Scientist: A phenylalanine sits exposed on a strand of our target, the CS domain of chimpanzee dynein axonemal assembly factor 4, and a nanobody is modelled over it.

The target is LQVSDYSWQQTKTAVFLSLPLKGVCVRDTDVFCMENYLKVNFPPFLFEAFLYAPIDDESSKAKIGNDTIVFTLYKKEAAMWETLS

The starting nanobody is EVQLLESGGGEVQPGGSLRLSCAASGFTFSDYSMSWYRQAPGKQREWVSTILDSGFIIYAESVKGRFTISRDNAKNTLYLQMSSLRAEDTAVYYCAARETYREDGEIYLRSQADYWGQGTLVTVKP

In silico complex, binder last:
């Protein structure tokens, strides 16, 4: 099941993406990230985004809580994005 | 000392198959996410596929349906089964390993590998 109930905010230098875990356990969650791509597997749910512009995946991170994952994605080029993807 | 040694490369006809292997030593293989990359002459290195330490598998769109990544943690070996090979698959294929670190409930999203192999050449003849 693809997830659509995420939220996101941004500055010129960063994207903050919140993804509800829907009760899925943290240890059952997989995160894969590349400069233009983010995939989160938390069965039976899936989140996938082909990002609008490249991020610095080396410094970017996720904080996984009980109910949400919050991503901090640092942009390679400082600019406001029109869309997340 | 960490080592990643690729093998199984060679020359193949279009539509053919090859199986690449990457033997790993010097680290706890099961704690690492393992990837294949490839580099054609004059091109930037391209990500091909990743298998996470959890067993979750991701493919680049250009190889999905044709390539199968797998790992055998008991043998410390990563595999890439390639089929329906095309001329554009000609490249040096590299094995790469990356450990996932958690710190204070955070996961770093880095994709850069900690270790790289020397590569094995795959040539798809016209």
């Amino acid at each position: 099941l693809q997830v659509s109930d995420y939220s996101w905010q941004q500055t010129k230098t960063a994207v903050f993406l919140s993804l509800p875990l829907k009760g899925v356990c943290v240890r059952d969650t997989d995160v894969f990230c590349m400069e233009n791509y983010l995939k989160v597997n938390f069965p039976p749910f899936l989140f996938e985004a082909f990002l609008y512009a490249p991020i610095d995946d080396e410094s970017s991170k996720a904080k996984i809580g009980n109910d949400t994952i919050v991503f901090t994605l640092y942009k390679k080029e400082a600019a406001m994005w029109e869309t997340l993807s | 000392e960490v080592q990643l040694l690729e093998s199984g490369g060679g020359e193949v006809q279009p539509g053919g198959s090859l199986r690449l292997s990457c033997a790993a030593s010097g680290f706890t293989f099961s704690d690492y996410s393992m990837s294949w990359y490839r580099q054609a002459p004059g091109k930037q290195r391209e990500w091909v596929s990743t298998i996470l330490d959890s067993g979750f598998i991701i493919y680049a769109e250009s190889v999905k349906g044709r390539f199968t990544i797998s790992r055998d943690n008991a043998k410390n070996t990563l595999y890439l089964q390639m089929s329906s090979l095309r001329a554009e698959d000609t490249a040096v294929y590299y094995c790469a390993a990356r450990e996932t670190y958690r710190e204070d409930g955070e996961i770093y999203l880095r994709s850069q590998a900690d270790y790289w192999g020397q590569g094995t050449l795959v040539t798809v003849k016209p």

Colleague: That is target Phe32, numbering each chain sequentially rather than by an antibody scheme. The binder's CDR2 covers it, while CDR3 runs along target residues 57 to 64. Every structure and effect here comes from a computed prediction of the interface, with nothing measured.

Scientist: What does F56W do? Binder Phe56, in CDR2, rests on target Asp30, Lys39 and Asn41.

Colleague: Predicted binding is about the same, so the parent stays. Tryptophan also reaches target Val31, Phe32 and Val40, without evident benefit.

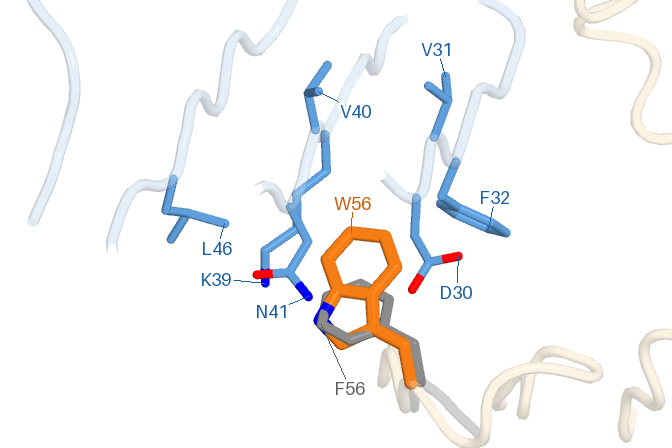
F56W is shown near Asp30, Lys39 and Asn41, with the old side chain gray, the new one orange and target residues blue. Only one of the repeated predictions is pictured each time, with dashes for its possible hydrogen bonds; only those that persist from model to model count as bonds in the text.

Scientist: And R110G, in CDR3? Binder Arg110 touches target Glu58 and makes a backbone hydrogen bond with Asp57.

Colleague: This is a better predicted binder and becomes the parent. Glycine keeps the bond, and binder Arg98 gains a salt bridge to Glu58, perhaps because the departing arginine makes room.

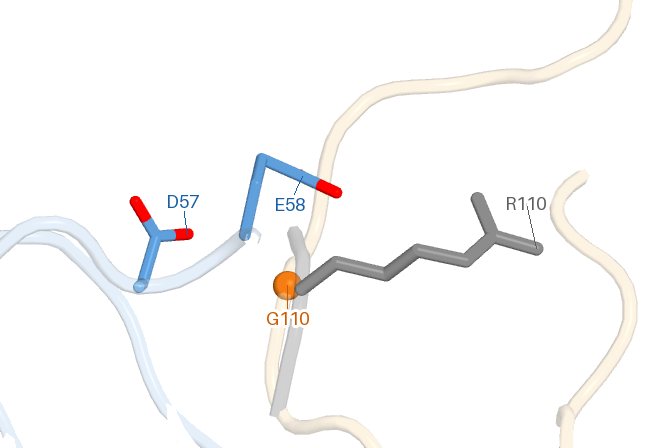
R110G is shown beside target Asp57 and Glu58.

Scientist: In CDR2, Leu52 leans on target Asp30 and Ser54 hydrogen-bonds to it. What about L52E/S54D?

Colleague: It is a far poorer predicted binder, with no reliable placement. Two new carboxylates probably repel Asp30, though their effects cannot be separated.

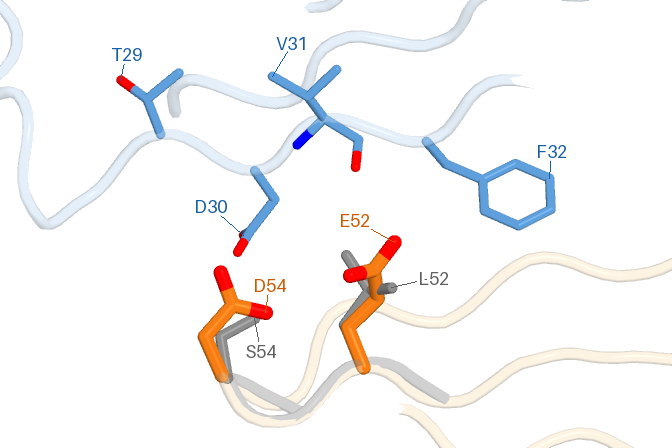
L52E/S54D is laid onto the parent's pose near target Asp30.

Scientist: F56Y/E106I changes the ring over target Asp30, Lys39 and Asn41, plus a CDR3 glutamate salt-bridged to target Lys61. How does it fare?

Colleague: It gives a better predicted binder, and both substitutions carry forward. Tyrosine keeps the ring's partners, and isoleucine lies against Lys61. The hydroxyl may suit that polar patch, or isoleucine the lysine's hydrocarbon stem.

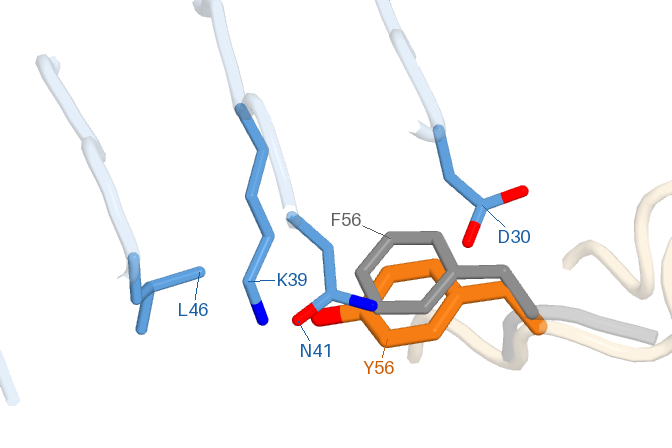
F56Y is shown with target Asp30, Lys39 and Asn41.

Scientist: What of S54Q/I58M? Binder Ser54 bonds to target Asp30, and Ile58, also in CDR2, meets Phe32.

Colleague: The variant is a much poorer predicted binder, and its pose is uncertain. Glutamine may be too long for serine's hydrogen bond, but methionine could contribute.

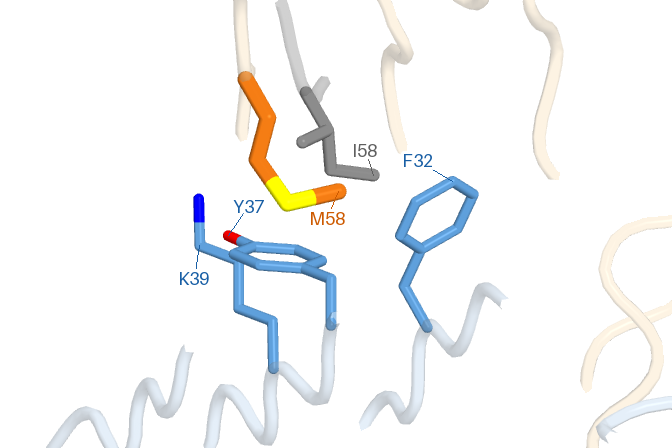
I58M is shown near target Phe32, Tyr37 and Lys39.

Scientist: And G105E/Q112Y in CDR3? Gly105 pairs with the backbone of target Ile64, while Gln112 touches target Glu58 and bonds to it through the main chain.

Colleague: That makes a poorer predicted binder. Those interactions all persist, so the contacts leave the decline unexplained.

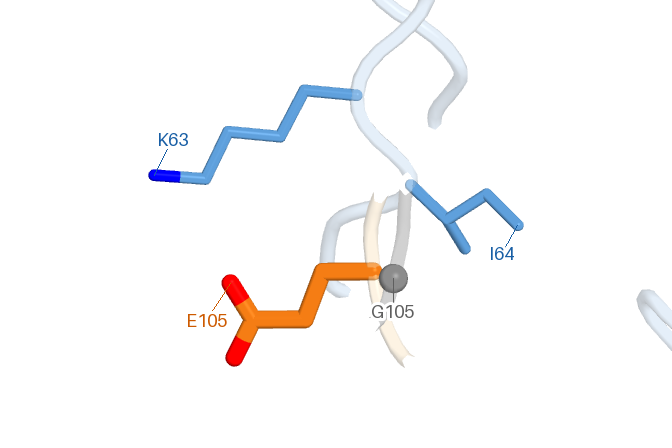
G105E is shown beside target Lys63 and Ile64.

Scientist: I58V shortens a binder side chain on target Phe32. Does that matter?

Colleague: It is an equivalent predicted binder, and the parent keeps isoleucine. Valine still reaches the ring, so the extra carbon seems dispensable.

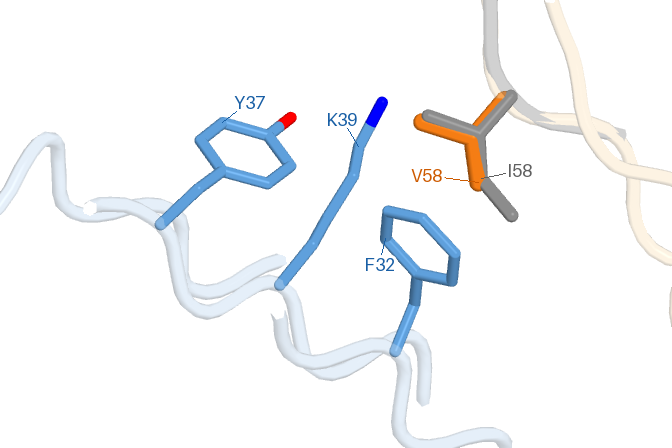
I58V is shown with target Phe32, Tyr37 and Lys39.

Scientist: Leu109 in CDR3 nestles among target Cys33, Ser60, Lys61 and Phe71, pairing backbones with Ser60. What happens with L109G?

Colleague: A far poorer predicted binder results, with no trustworthy pose. Glycine probably leaves this partly hydrophobic pocket empty and loosens the loop.

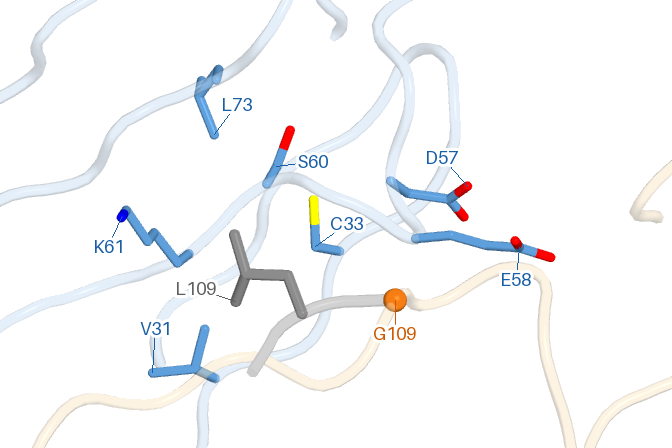
L109G is shown near target Cys33, Ser60 and Lys61.

Scientist: How about G110K/S111R? Both CDR3 residues hydrogen-bond to target Asp57, and Ser111's backbone also bonds to Glu58.

Colleague: As a predicted binder it is much poorer, and it cannot be placed with confidence. Despite the complementary charge, arginine may not fit where serine does, though lysine's share is unknown.

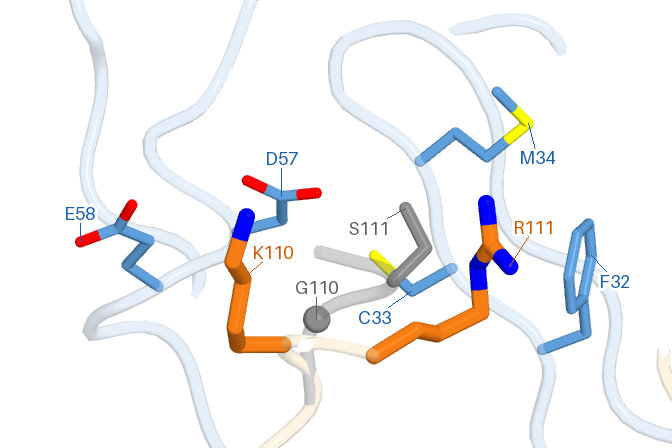
G110K/S111R is shown near target Met34, Asp57 and Glu58.

Scientist: G105R/L109I replaces the binder glycine paired with target Ile64 and the leucine in the Phe71 pocket. What follows?

Colleague: It is a comparable predicted binder, so the parent stands. Arginine keeps the pairing. Isoleucine fills the pocket and adds target Val31 but loses the Ser60 bond, while binder Ser111 gains one to target Cys33's backbone. Either aliphatic side chain appears to serve.

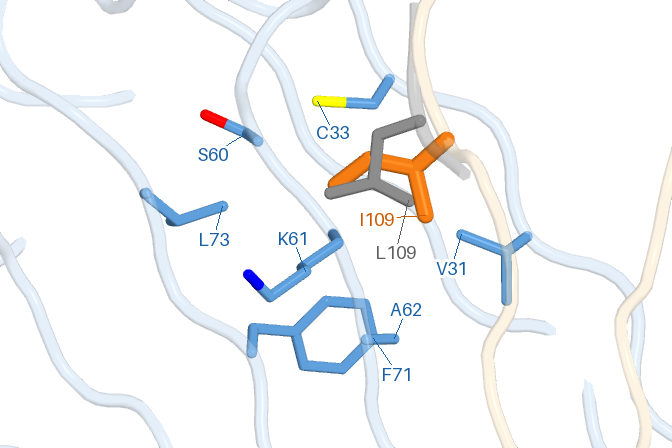
L109I is shown among target Val31, Cys33, Ser60 and Phe71.

Scientist: And G110S/Q112K? Binder Gly110 bonds to target Asp57's backbone, and Gln112 touches and bonds to Glu58.

Colleague: This variant is a better predicted binder and the new parent. Serine keeps the Asp57 bond, and both new residues touch Glu58. That glutamate loses its salt bridge with binder Arg98 and its bonds to the backbones of 111 and 112. Lysine's charge may suit the acidic patch, but the contacts do not clearly explain the gain.

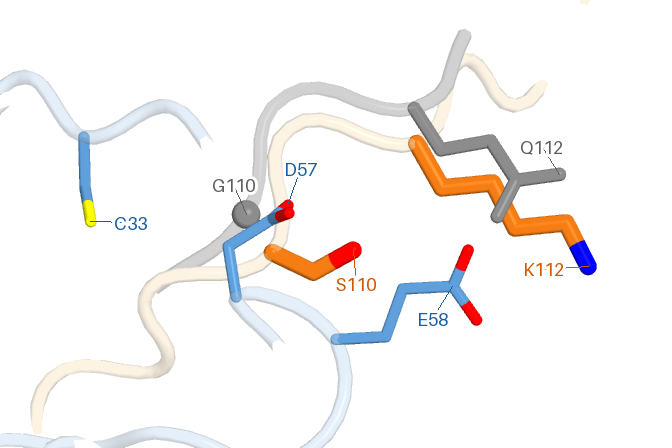
G110S/Q112K is shown beside target Asp57 and Glu58.

Scientist: What about Y56W/I57P in CDR2? Tyr56 covers target Asp30, Lys39 and Asn41, whereas Ile57 has no lasting contact.

Colleague: The pair yields a poorer predicted binder. Tryptophan loses Lys39, and proline makes no steady contact. Since tryptophan is tolerated in F56W, proline distorting the backbone is the likelier cause.

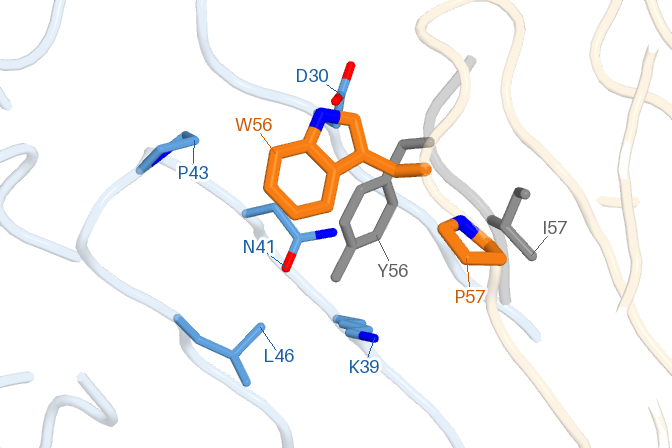
Y56W/I57P is shown near target Asp30, Lys39 and Asn41.

Scientist: Binder Ser111 holds target Asp57 through both backbone and hydroxyl. What does S111F do?

Colleague: It is a far poorer predicted binder. The pose shifts, with the ring entering the pocket by target Cys33 and Phe71. Binder Leu109 loses Cys33, and Ile107 switches its backbone pairing from target Ala62 to Ile64, displacing Gly105. The ring apparently pulls CDR3 out of register.

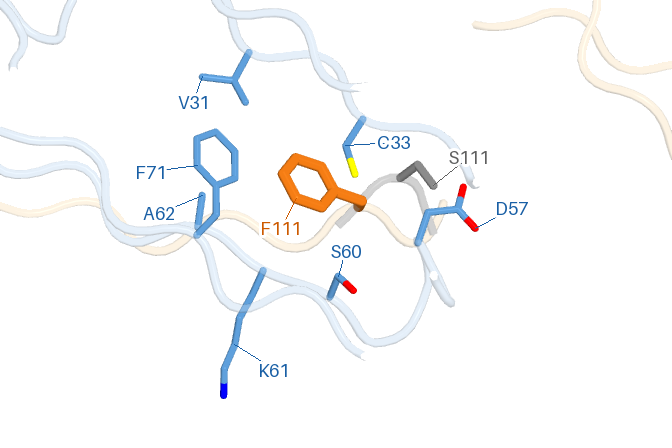
S111F is shown near target Cys33, Asp57 and Phe71, with the old binder laid onto the new pose.

Scientist: And I107Y? In the parent, this CDR3 isoleucine pairs with target Ala62 and lies against Ile64.

Colleague: Tyrosine makes a much poorer predicted binder. It keeps both contacts and adds target Val31, but binder Arg102 loses its bond to target Thr29's backbone. The ring may crowd that part of the loop.

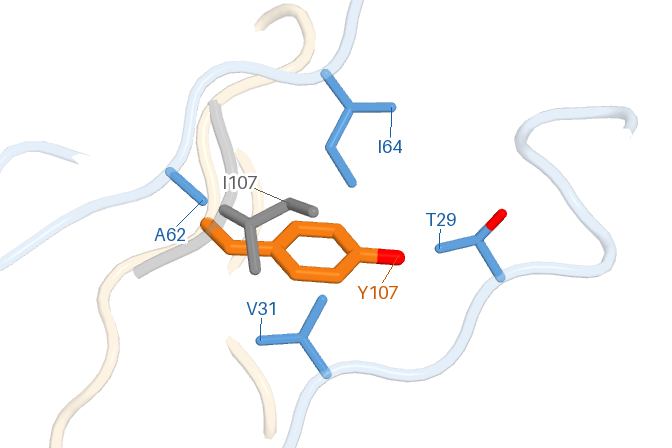
I107Y is shown with target Thr29, Val31, Ala62 and Ile64.

Scientist: Y56S/I58M changes the binder's ring over target Asp30, Lys39 and Asn41, and its isoleucine on Phe32. With what result?

Colleague: The predicted binder is far poorer. Serine hydrogen-bonds to Asp30 but gives up the other partners, while methionine touches Phe32 and Lys39. Losing the ring plausibly hurts, yet both variants containing Met58 fare badly, so it remains suspect.

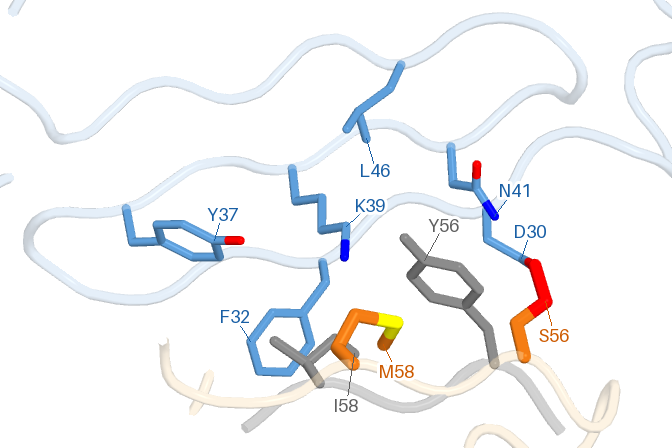
Y56S/I58M is shown near target Asp30, Phe32, Lys39 and Asn41.

Scientist: What of T50W/G105L? Thr50 in CDR2 touches target Phe32, and binder Gly105 pairs with Ile64.

Colleague: It is a poorer predicted binder. Tryptophan still meets Phe32, leucine keeps the pairing and leans on Ile64, and binder Ser111 gains target Met34. The added bulk may cause strain, but the contacts show no clear cause.

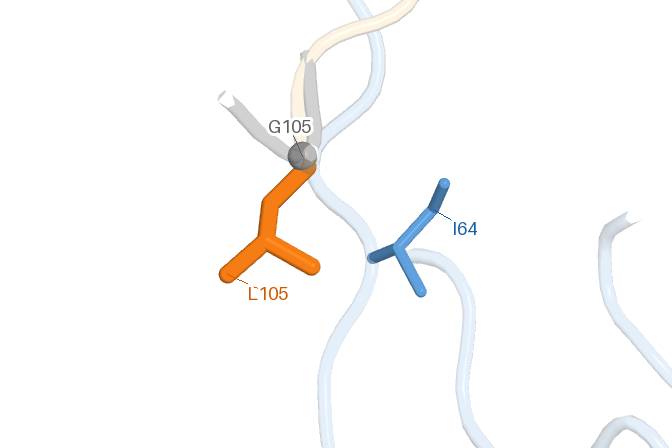
G105L is shown beside target Ile64.

Scientist: Which design comes out best overall?

Colleague: The one carrying F56Y/E106I/R110S/Q112K. It is a far better predicted binder than the start, with a moderately confident interface.

Its sequence is EVQLLESGGGEVQPGGSLRLSCAASGFTFSDYSMSWYRQAPGKQREWVSTILDSGYIIYAESVKGRFTISRDNAKNTLYLQMSSLRAEDTAVYYCAARETYREDGIIYLSSKADYWGQGTLVTVKP

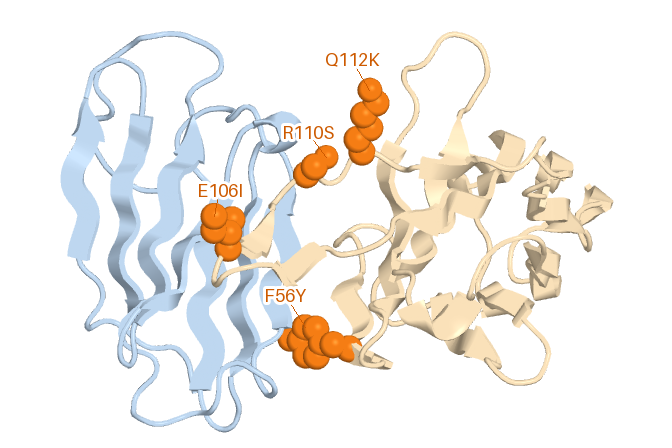
The final complex is shown with the target pale blue, the binder pale orange and side chains differing from the start as orange spheres.

Scientist: So what does this target want from a binder?

Colleague: The predictions favor a CDR3 whose backbone pairs with target Asp57, Ser60, Ala62 and Ile64. Along it they prefer isoleucine at 107, leucine or perhaps isoleucine at 109, and serine at 111 bonded to Asp57. A small residue at 110 suits the acidic patch, as does Lys112 alongside Ser110.

In CDR2 they favor an aromatic ring at 56, with tyrosine's advantage seen only together with Ile106. They also favor isoleucine or valine at 58 on target Phe32, and keeping Leu52 and Ser54 at Asp30. They argue against acids facing Asp30, proline at 57, an empty pocket at 109, and bulky side chains at 107 or 111.